# Mutating a nanobody against UTP--glucose-1-phosphate uridylyltransferase

The target is UTP--glucose-1-phosphate uridylyltransferase from Pentapetalae, possibly a single domain of it.

Target sequence: MINLGSEFEKISDFLSRFRSIPSIIELDSLTVRGDVWFGENITLKGRVSIAAKPGMKLEIPDGVVIENKDISEAVDM

Starting nanobody, numbered sequentially along the chain: QVQLQESGGGLVQAGGSLRLSCAASGSISSINAVGWYRQAPGKQREFVAISILGSTNYAGSVKGRFTISRDNAKNTVYLQMNSLEPEDTAVYYCNVGYDSREYWGQGTQVTVSA

A model of the two together, with the target as the first chain:
Amino acid sequence: MINLGSEFEKISDFLSRFRSIPSIIELDSLTVRGDVWFGENITLKGRVSIAAKPGMKLEIPDGVVIENKDISEAVDM
Amino acid sequence: QVQLQESGGGLVQAGGSLRLSCAASGSISSINAVGWYRQAPGKQREFVAISILGSTNYAGSVKGRFTISRDNAKNTVYLQMNSLEPEDTAVYYCNVGYDSREYWGQGTQVTVSA
């Protein structure tokens, strides 16, 4: 199950904020909130929650694998 | 190349229902994002509903009344509109993200009379 926030109300915003479609083959759930930008070749597994802090931009680096994590800033990765 | 054709608009009384269709032409094996937008005369185009990777979101003014859906076998996107109100009167446009490109339909008029 994937739940995206209001930052994805335009398809152009989806296309710009996801440089490529992440691998979600092993994903159980994803929640995205706030100003989050995804790089290329990202893999998401299990239960993932990504929430940018208010007023901050959170960039998910190319090639990362996120598995069963709650991410709110770069150090969480 | 992808072309989109909306249909299903028309005149309906308040409280009524309509289902809009947006048929995509061409070979489409994976559409990752579909959306519906509307533009009333003299106003800016506004967000109505979007589905990205199976996630759905709706404008607050239509939540609970409108439902976005898709029939992959027919390459068609739908917007079911229930409990229609005069303020829903607008030209409705479908929007599809495919192959890293964005495509827009021509629009279909929906008119809701009091």

All structures and binding outcomes here are predictions from modeled interfaces, not measurements.

## 1. I52->V and G97->I

The pair I52->V and G97->I was predicted to be damaging. In the parent sequence, I52 of CDR2 rested against target L4 and F14, while G97 of CDR3 grazed target I11. The mutant could not be placed reliably. Shortening one side chain may have cost hydrophobic contact, or adding the other may have caused crowding.

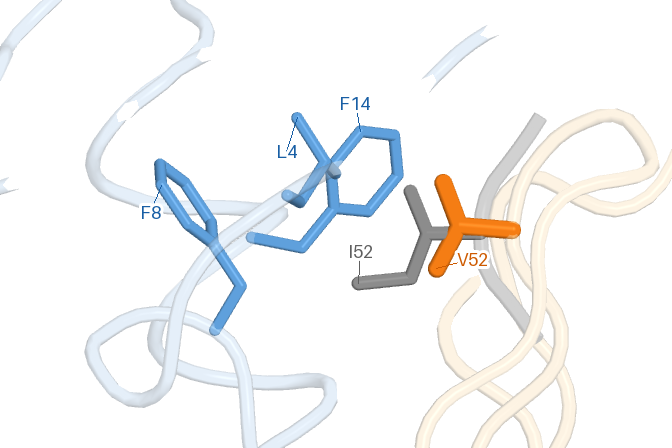
I52->V overlaid on the parent pose near target L4, F8 and F14, with the old side chain gray, the new one orange and target residues blue. Here and below, any dashes link polar atoms that lie close in one sampled model; a bond that most other predictions lack is treated as absent in the text.

## 2. N95->R

With N95->R, the nanobody was less likely to bind, by the model. N95 of CDR3 had lain against I11 of the target's helix, and no dependable pose emerged with arginine. A long, positively charged side chain probably fitted poorly beside that hydrophobic residue.

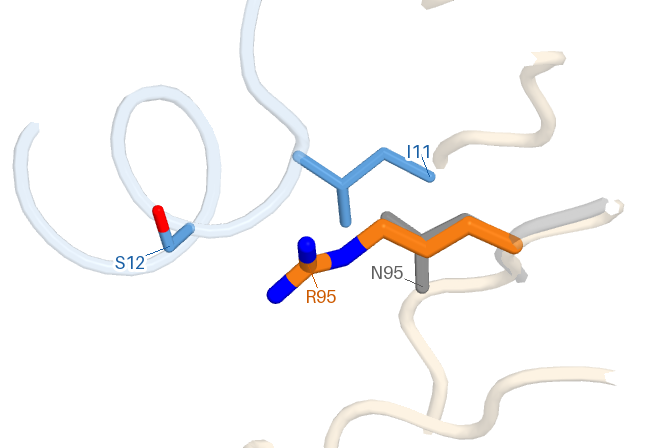
N95->R overlaid on the parent pose, with target I11 and S12.

## 3. R101->M

R101->M was predicted to be tolerated, with no clear change, and was not kept. Arginine and methionine alike only brushed target L15, suggesting that this CDR3 position contributed little to the interface.

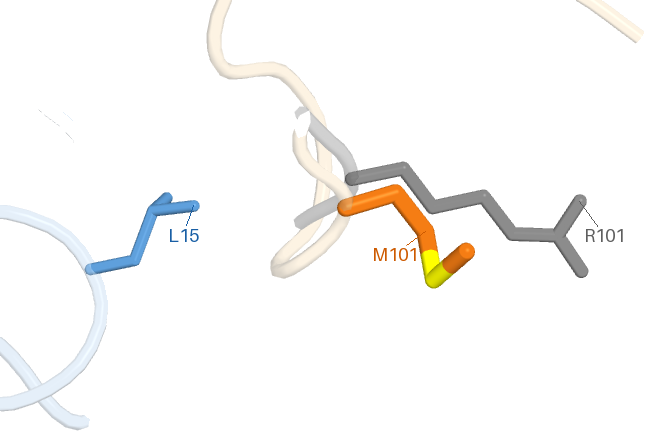
R101->M beside target L15.

## 4. S100->V

S100->V brought a predicted loss. S100 of CDR3 had made only glancing contact with target L15, and the mutant's placement was uncertain. Valine might seem a natural partner for leucine, but its short, branched side chain may have been awkward in this loop.

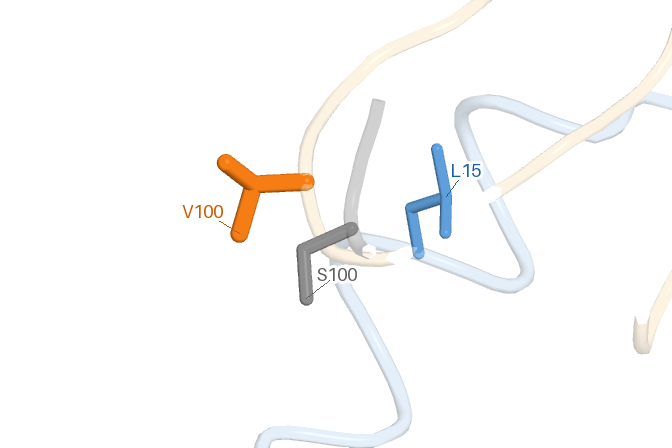
S100->V overlaid on the parent pose, with target L15.

## 5. G35->T and I52->F

Together, G35->T and I52->F were predicted to destabilize the complex. G35 of CDR1 had sat at the edge of contact with target I11, and I52 against target L4 and F14. No reliable pose remained. Both mutations added bulk, so either could have obstructed a close fit.

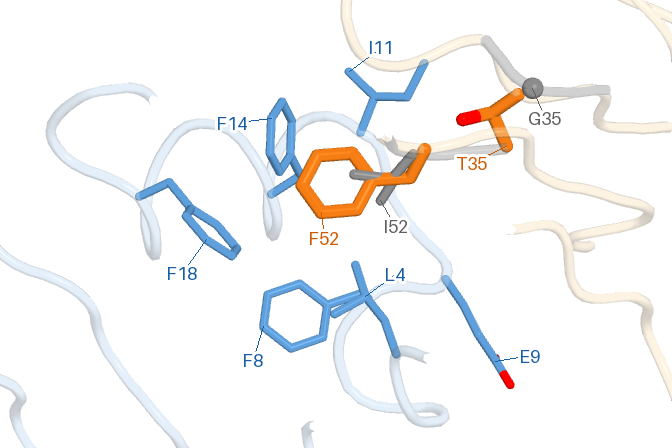
I52->F and G35->T overlaid on the parent pose, with target L4, F8, E9, I11, F14 and F18.

## 6. S55->A

The model treated S55->A as neutral, and serine was retained. S55 of CDR2 had hydrogen-bonded to the backbone of target strand residues I2 and L4, and also touched N3. Alanine kept only its packing against I2 and L4, so the hydrogen bonds appeared dispensable.

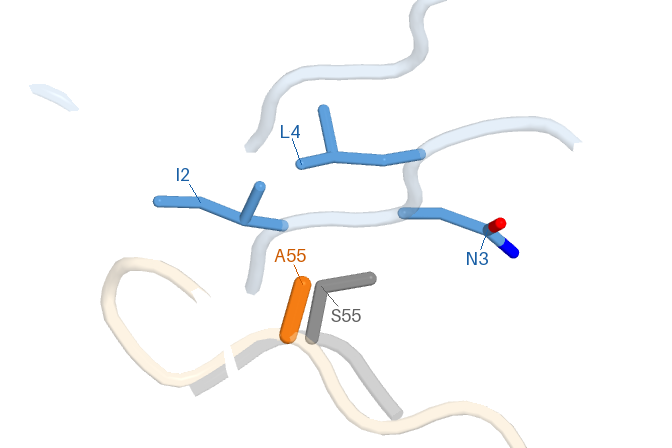
S55->A beside target I2, N3 and L4.

## 7. G35->V, N57->T and S100->R

Combining G35->V, N57->T and S100->R made binding less likely, by the model. All three original residues had been marginal contacts: G35 with target I11, N57 of CDR2 with target L4, G5, S6 and E9, and S100 with target L15. The mutant had no trustworthy pose, and this result alone could not single out a cause.

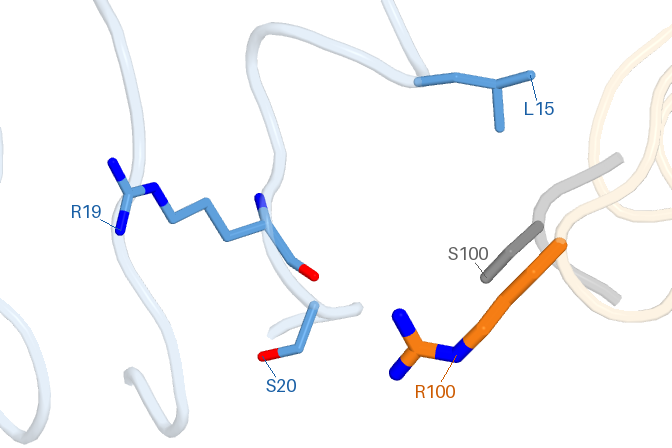
S100->R overlaid on the parent pose, with target L15, R19 and S20.

## 8. S100->R

On its own, S100->R was predicted to be advantageous, and this mutant became the parent sequence. Where serine had hardly reached target L15, arginine lay against it and hydrogen-bonded to the backbone of target L15 and F18.

Carbonyl oxygens at the end of a helix often lack partners, and arginine has the length and hydrogen-bond donors to satisfy them, both of which valine lacks. The predicted loss in mutant 7 therefore pointed to G35->V, N57->T or both.

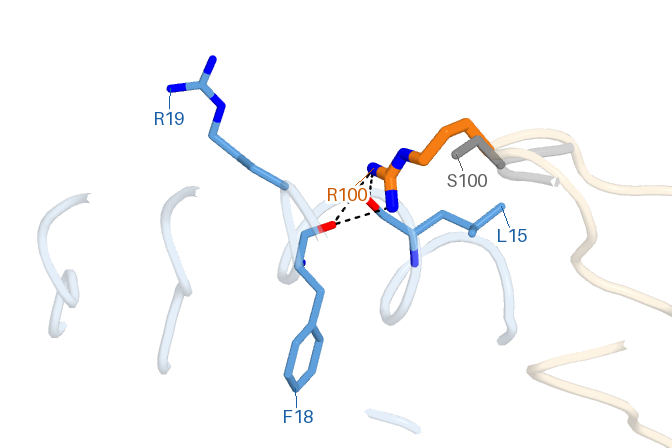
S100->R beside target L15, F18 and R19.

## 9. A33->T, Y98->F and R101->K

A large predicted loss followed A33->T, Y98->F and R101->K. A33 of CDR1 had nestled against target I11 and F14, whereas Y98 of CDR3 had no consistent target contact and R101 only skimmed target L15. The mutant could not be positioned with confidence. Crowding by threonine was a plausible cause, though the other mutations could not be excluded.

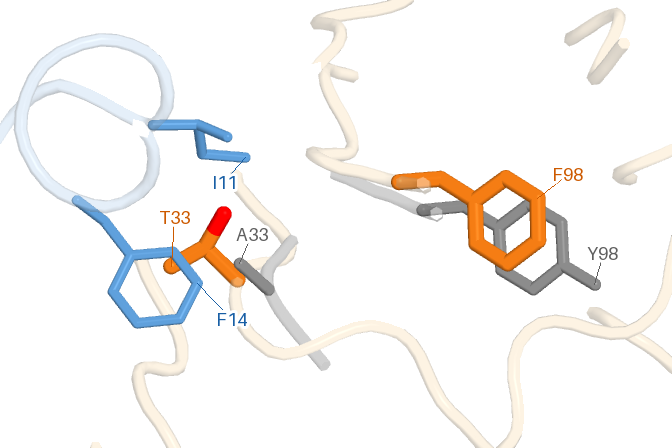
A33->T and Y98->F overlaid on the parent pose, with target I11 and F14.

## 10. L53->D

L53->D was predicted to destabilize the complex severely. L53 of CDR2 had packed against target F14 and I21, and aspartate left no convincing pose. Burying a carboxylate between nonpolar side chains strips away its water without supplying a partner, which probably explained the result.

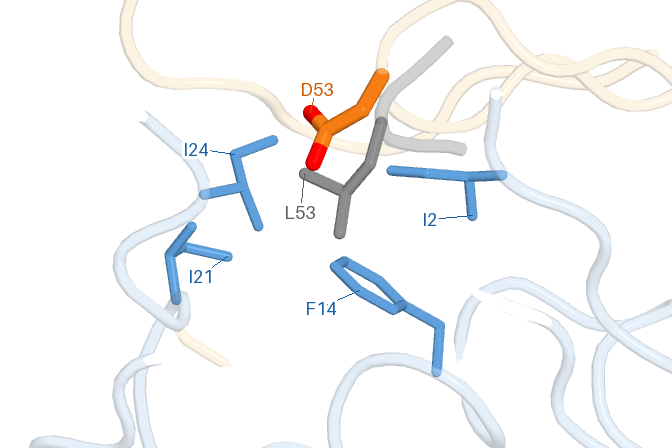
L53->D overlaid on the parent pose, with target I2, F14, I21 and I24.

## 11. S55->F

The S55->F mutant was less likely to bind, by the model. Phenylalanine lay along target I2, N3 and L4 without serine's backbone hydrogen bonds. Elsewhere, binder I52 lost contact with target F8, and binder R100 stopped packing against target L15. Since alanine had given up the same hydrogen bonds at no clear cost, the ring's bulk was the likelier problem.

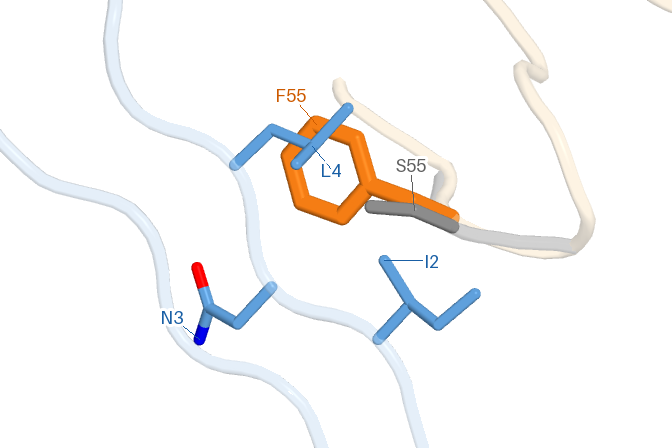
S55->F beside target I2, N3 and L4.

## 12. N32->F

N32->F left predicted binding essentially unchanged and was not adopted. Both residues at this CDR1 position contacted target I21. Binder E102 gained contact with target I11, while binder R100 lost its packing against target L15. Extra hydrophobic surface here seemed to offer no net benefit.

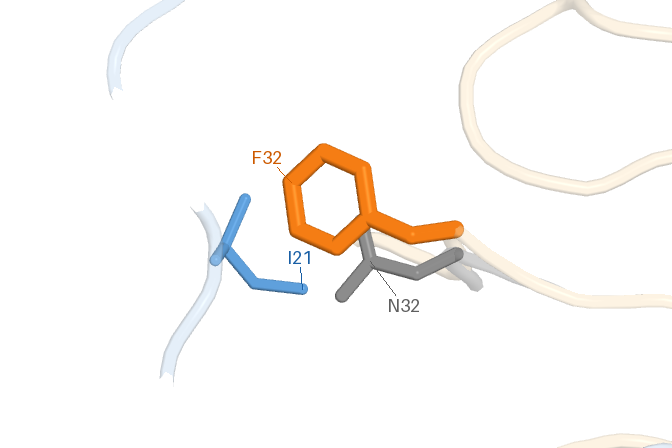
N32->F beside target I21.

## 13. S55->G and N95->D

S55->G with N95->D produced a large predicted gain, and both entered the parent sequence. Glycine gave up serine's hydrogen bonds and barely met target I2, while aspartate lay against target I11 as asparagine had. Binder L53 gained target P22 and binder E102 gained target I11, but binder A33 lost target I11 and binder I52 lost target F8.

These exchanges did not readily explain so large a change. Glycine may have let CDR2 settle differently, and aspartate preserved asparagine's compact shape, but neither was tested alone.

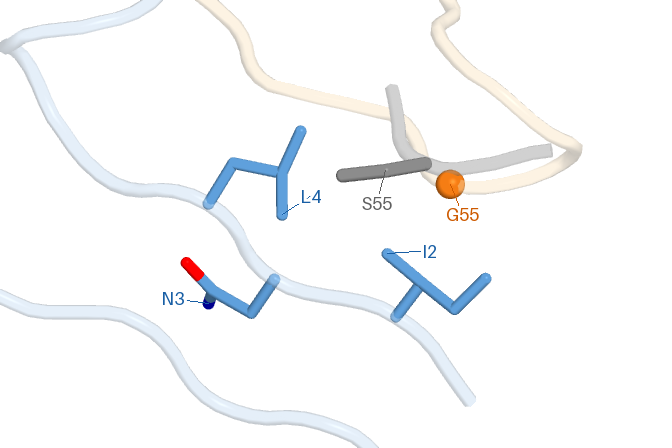
S55->G beside target I2, N3 and L4.

## 14. A33->I

A33->I was predicted to be highly damaging. Alanine had been touching target F14, and isoleucine yielded no reliable pose. This single mutation suggested that the space against the helix was too tight for a branched side chain, even a hydrophobic one, consistent with the threonine in mutant 9.

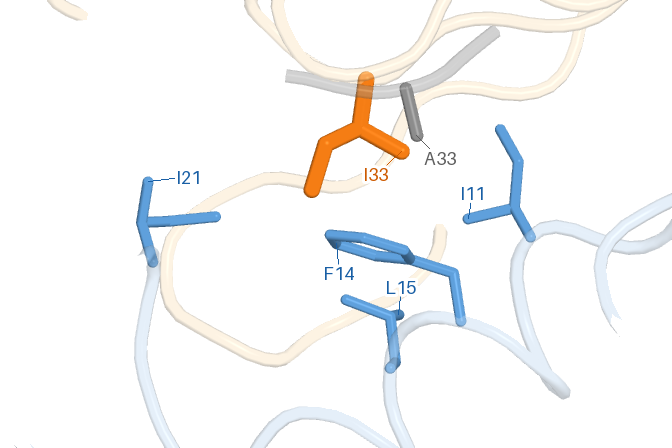
A33->I with target I11, F14, L15 and I21.

## 15. I52->W

The outcome of I52->W was a predicted loss. Tryptophan kept isoleucine's contacts with target L4 and F14, added N3 and F8, and hydrogen-bonded to the F8 backbone. However, binder I50 lost target K10, and binder L53 lost target P22. The large ring may have made its own contacts by displacing its CDR2 neighbors.

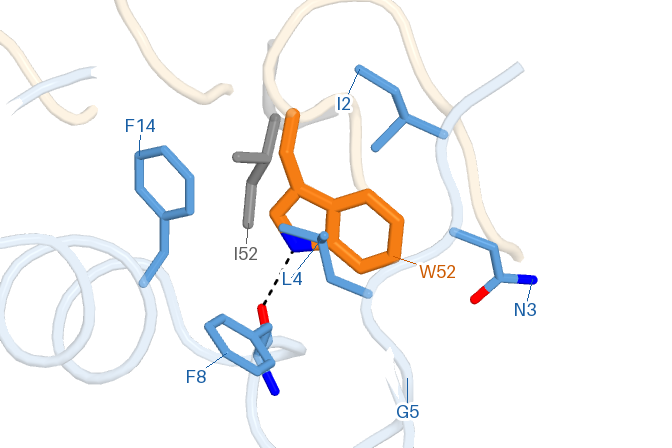
I52->W among target I2, N3, L4, G5, F8 and F14.

## 16. G97->A

G97->A was predicted to stabilize the complex and was carried forward. Glycine had scarcely touched target I11, whereas alanine packed against target F14 and L15, although binder L53 lost its own contact with F14. A methyl group probably filled a small gap beside the helix. The isoleucine in mutant 1 may have overfilled it, though that mutation was never isolated.

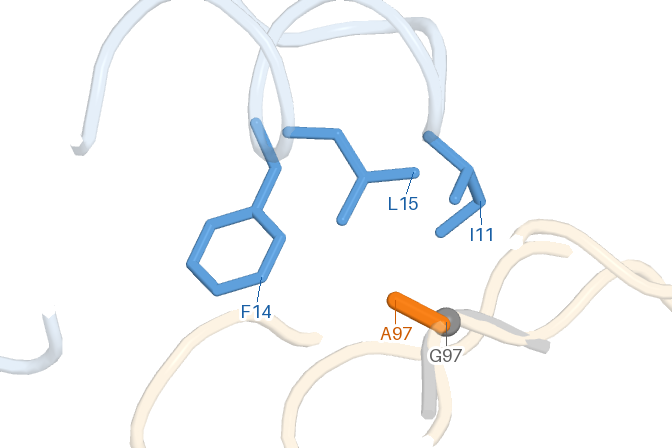
G97->A beside target I11, F14 and L15.

## 17. S29->A, V34->T and V96->M

With S29->A, V34->T and V96->M, the nanobody was more likely to bind, by the model, and all three were kept. Position 29 of CDR1 still had no steady target contact, and positions 34 of CDR1 and 96 of CDR3 still only grazed target I11.

The changes appeared elsewhere. Binder A33 regained target I11, binder L53 regained target F14, and binder E102 picked up target S12. Meanwhile, binder L53 lost target I21 and binder A97 lost target F14. The effect was probably indirect, through loop shape, and no single mutation could be credited.

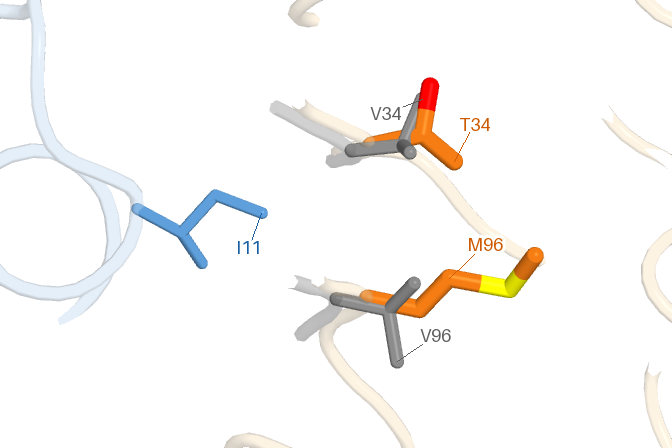
V34->T and V96->M near target I11.

## What the predictions favor against this target

Mutant 17 was the best design overall, carrying S29->A, V34->T, S55->G, N95->D, V96->M, G97->A and S100->R. It had a confidently modeled interface and a large predicted gain over the start.

Final sequence: QVQLQESGGGLVQAGGSLRLSCAASGSIASINATGWYRQAPGKQREFVAISILGGTNYAGSVKGRFTISRDNAKNTVYLQMNSLEPEDTAVYYCDMAYDRREYWGQGTQVTVSA

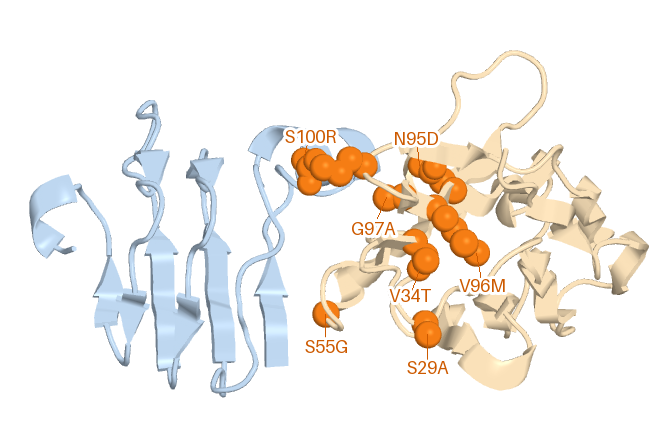
The whole final complex, with the target pale blue, the binder pale orange and side chains that differ from the start as orange spheres.

The modeled interface centered on target helix residues I11, F14 and L15. Against them, the predictions favored alanine at binder positions 33 and 97, a compact residue at 95, and arginine at 100 to reach the backbone of target L15 and F18. Medium-sized hydrophobic side chains suited CDR2, with I52 against target L4 and F14, and L53 against target F14, F18 and P22. Glycine at 55 and aspartate at 95 were favored as a pair.

Binder Y37, F47 and I50 met the target's E9 to I11 stretch, Y37 through a hydrogen bond to the E9 backbone, and binder E102 lay against target I11 and S12. None of these four was varied. Binder positions 32 and 101 each tolerated a hydrophobic replacement without a predicted gain.

The predictions argued against branching at binder position 33, large rings at 52 or 55, negative charge at 53, arginine at 95 and valine at 100. They also favored keeping G35, though it was only replaced alongside other mutations.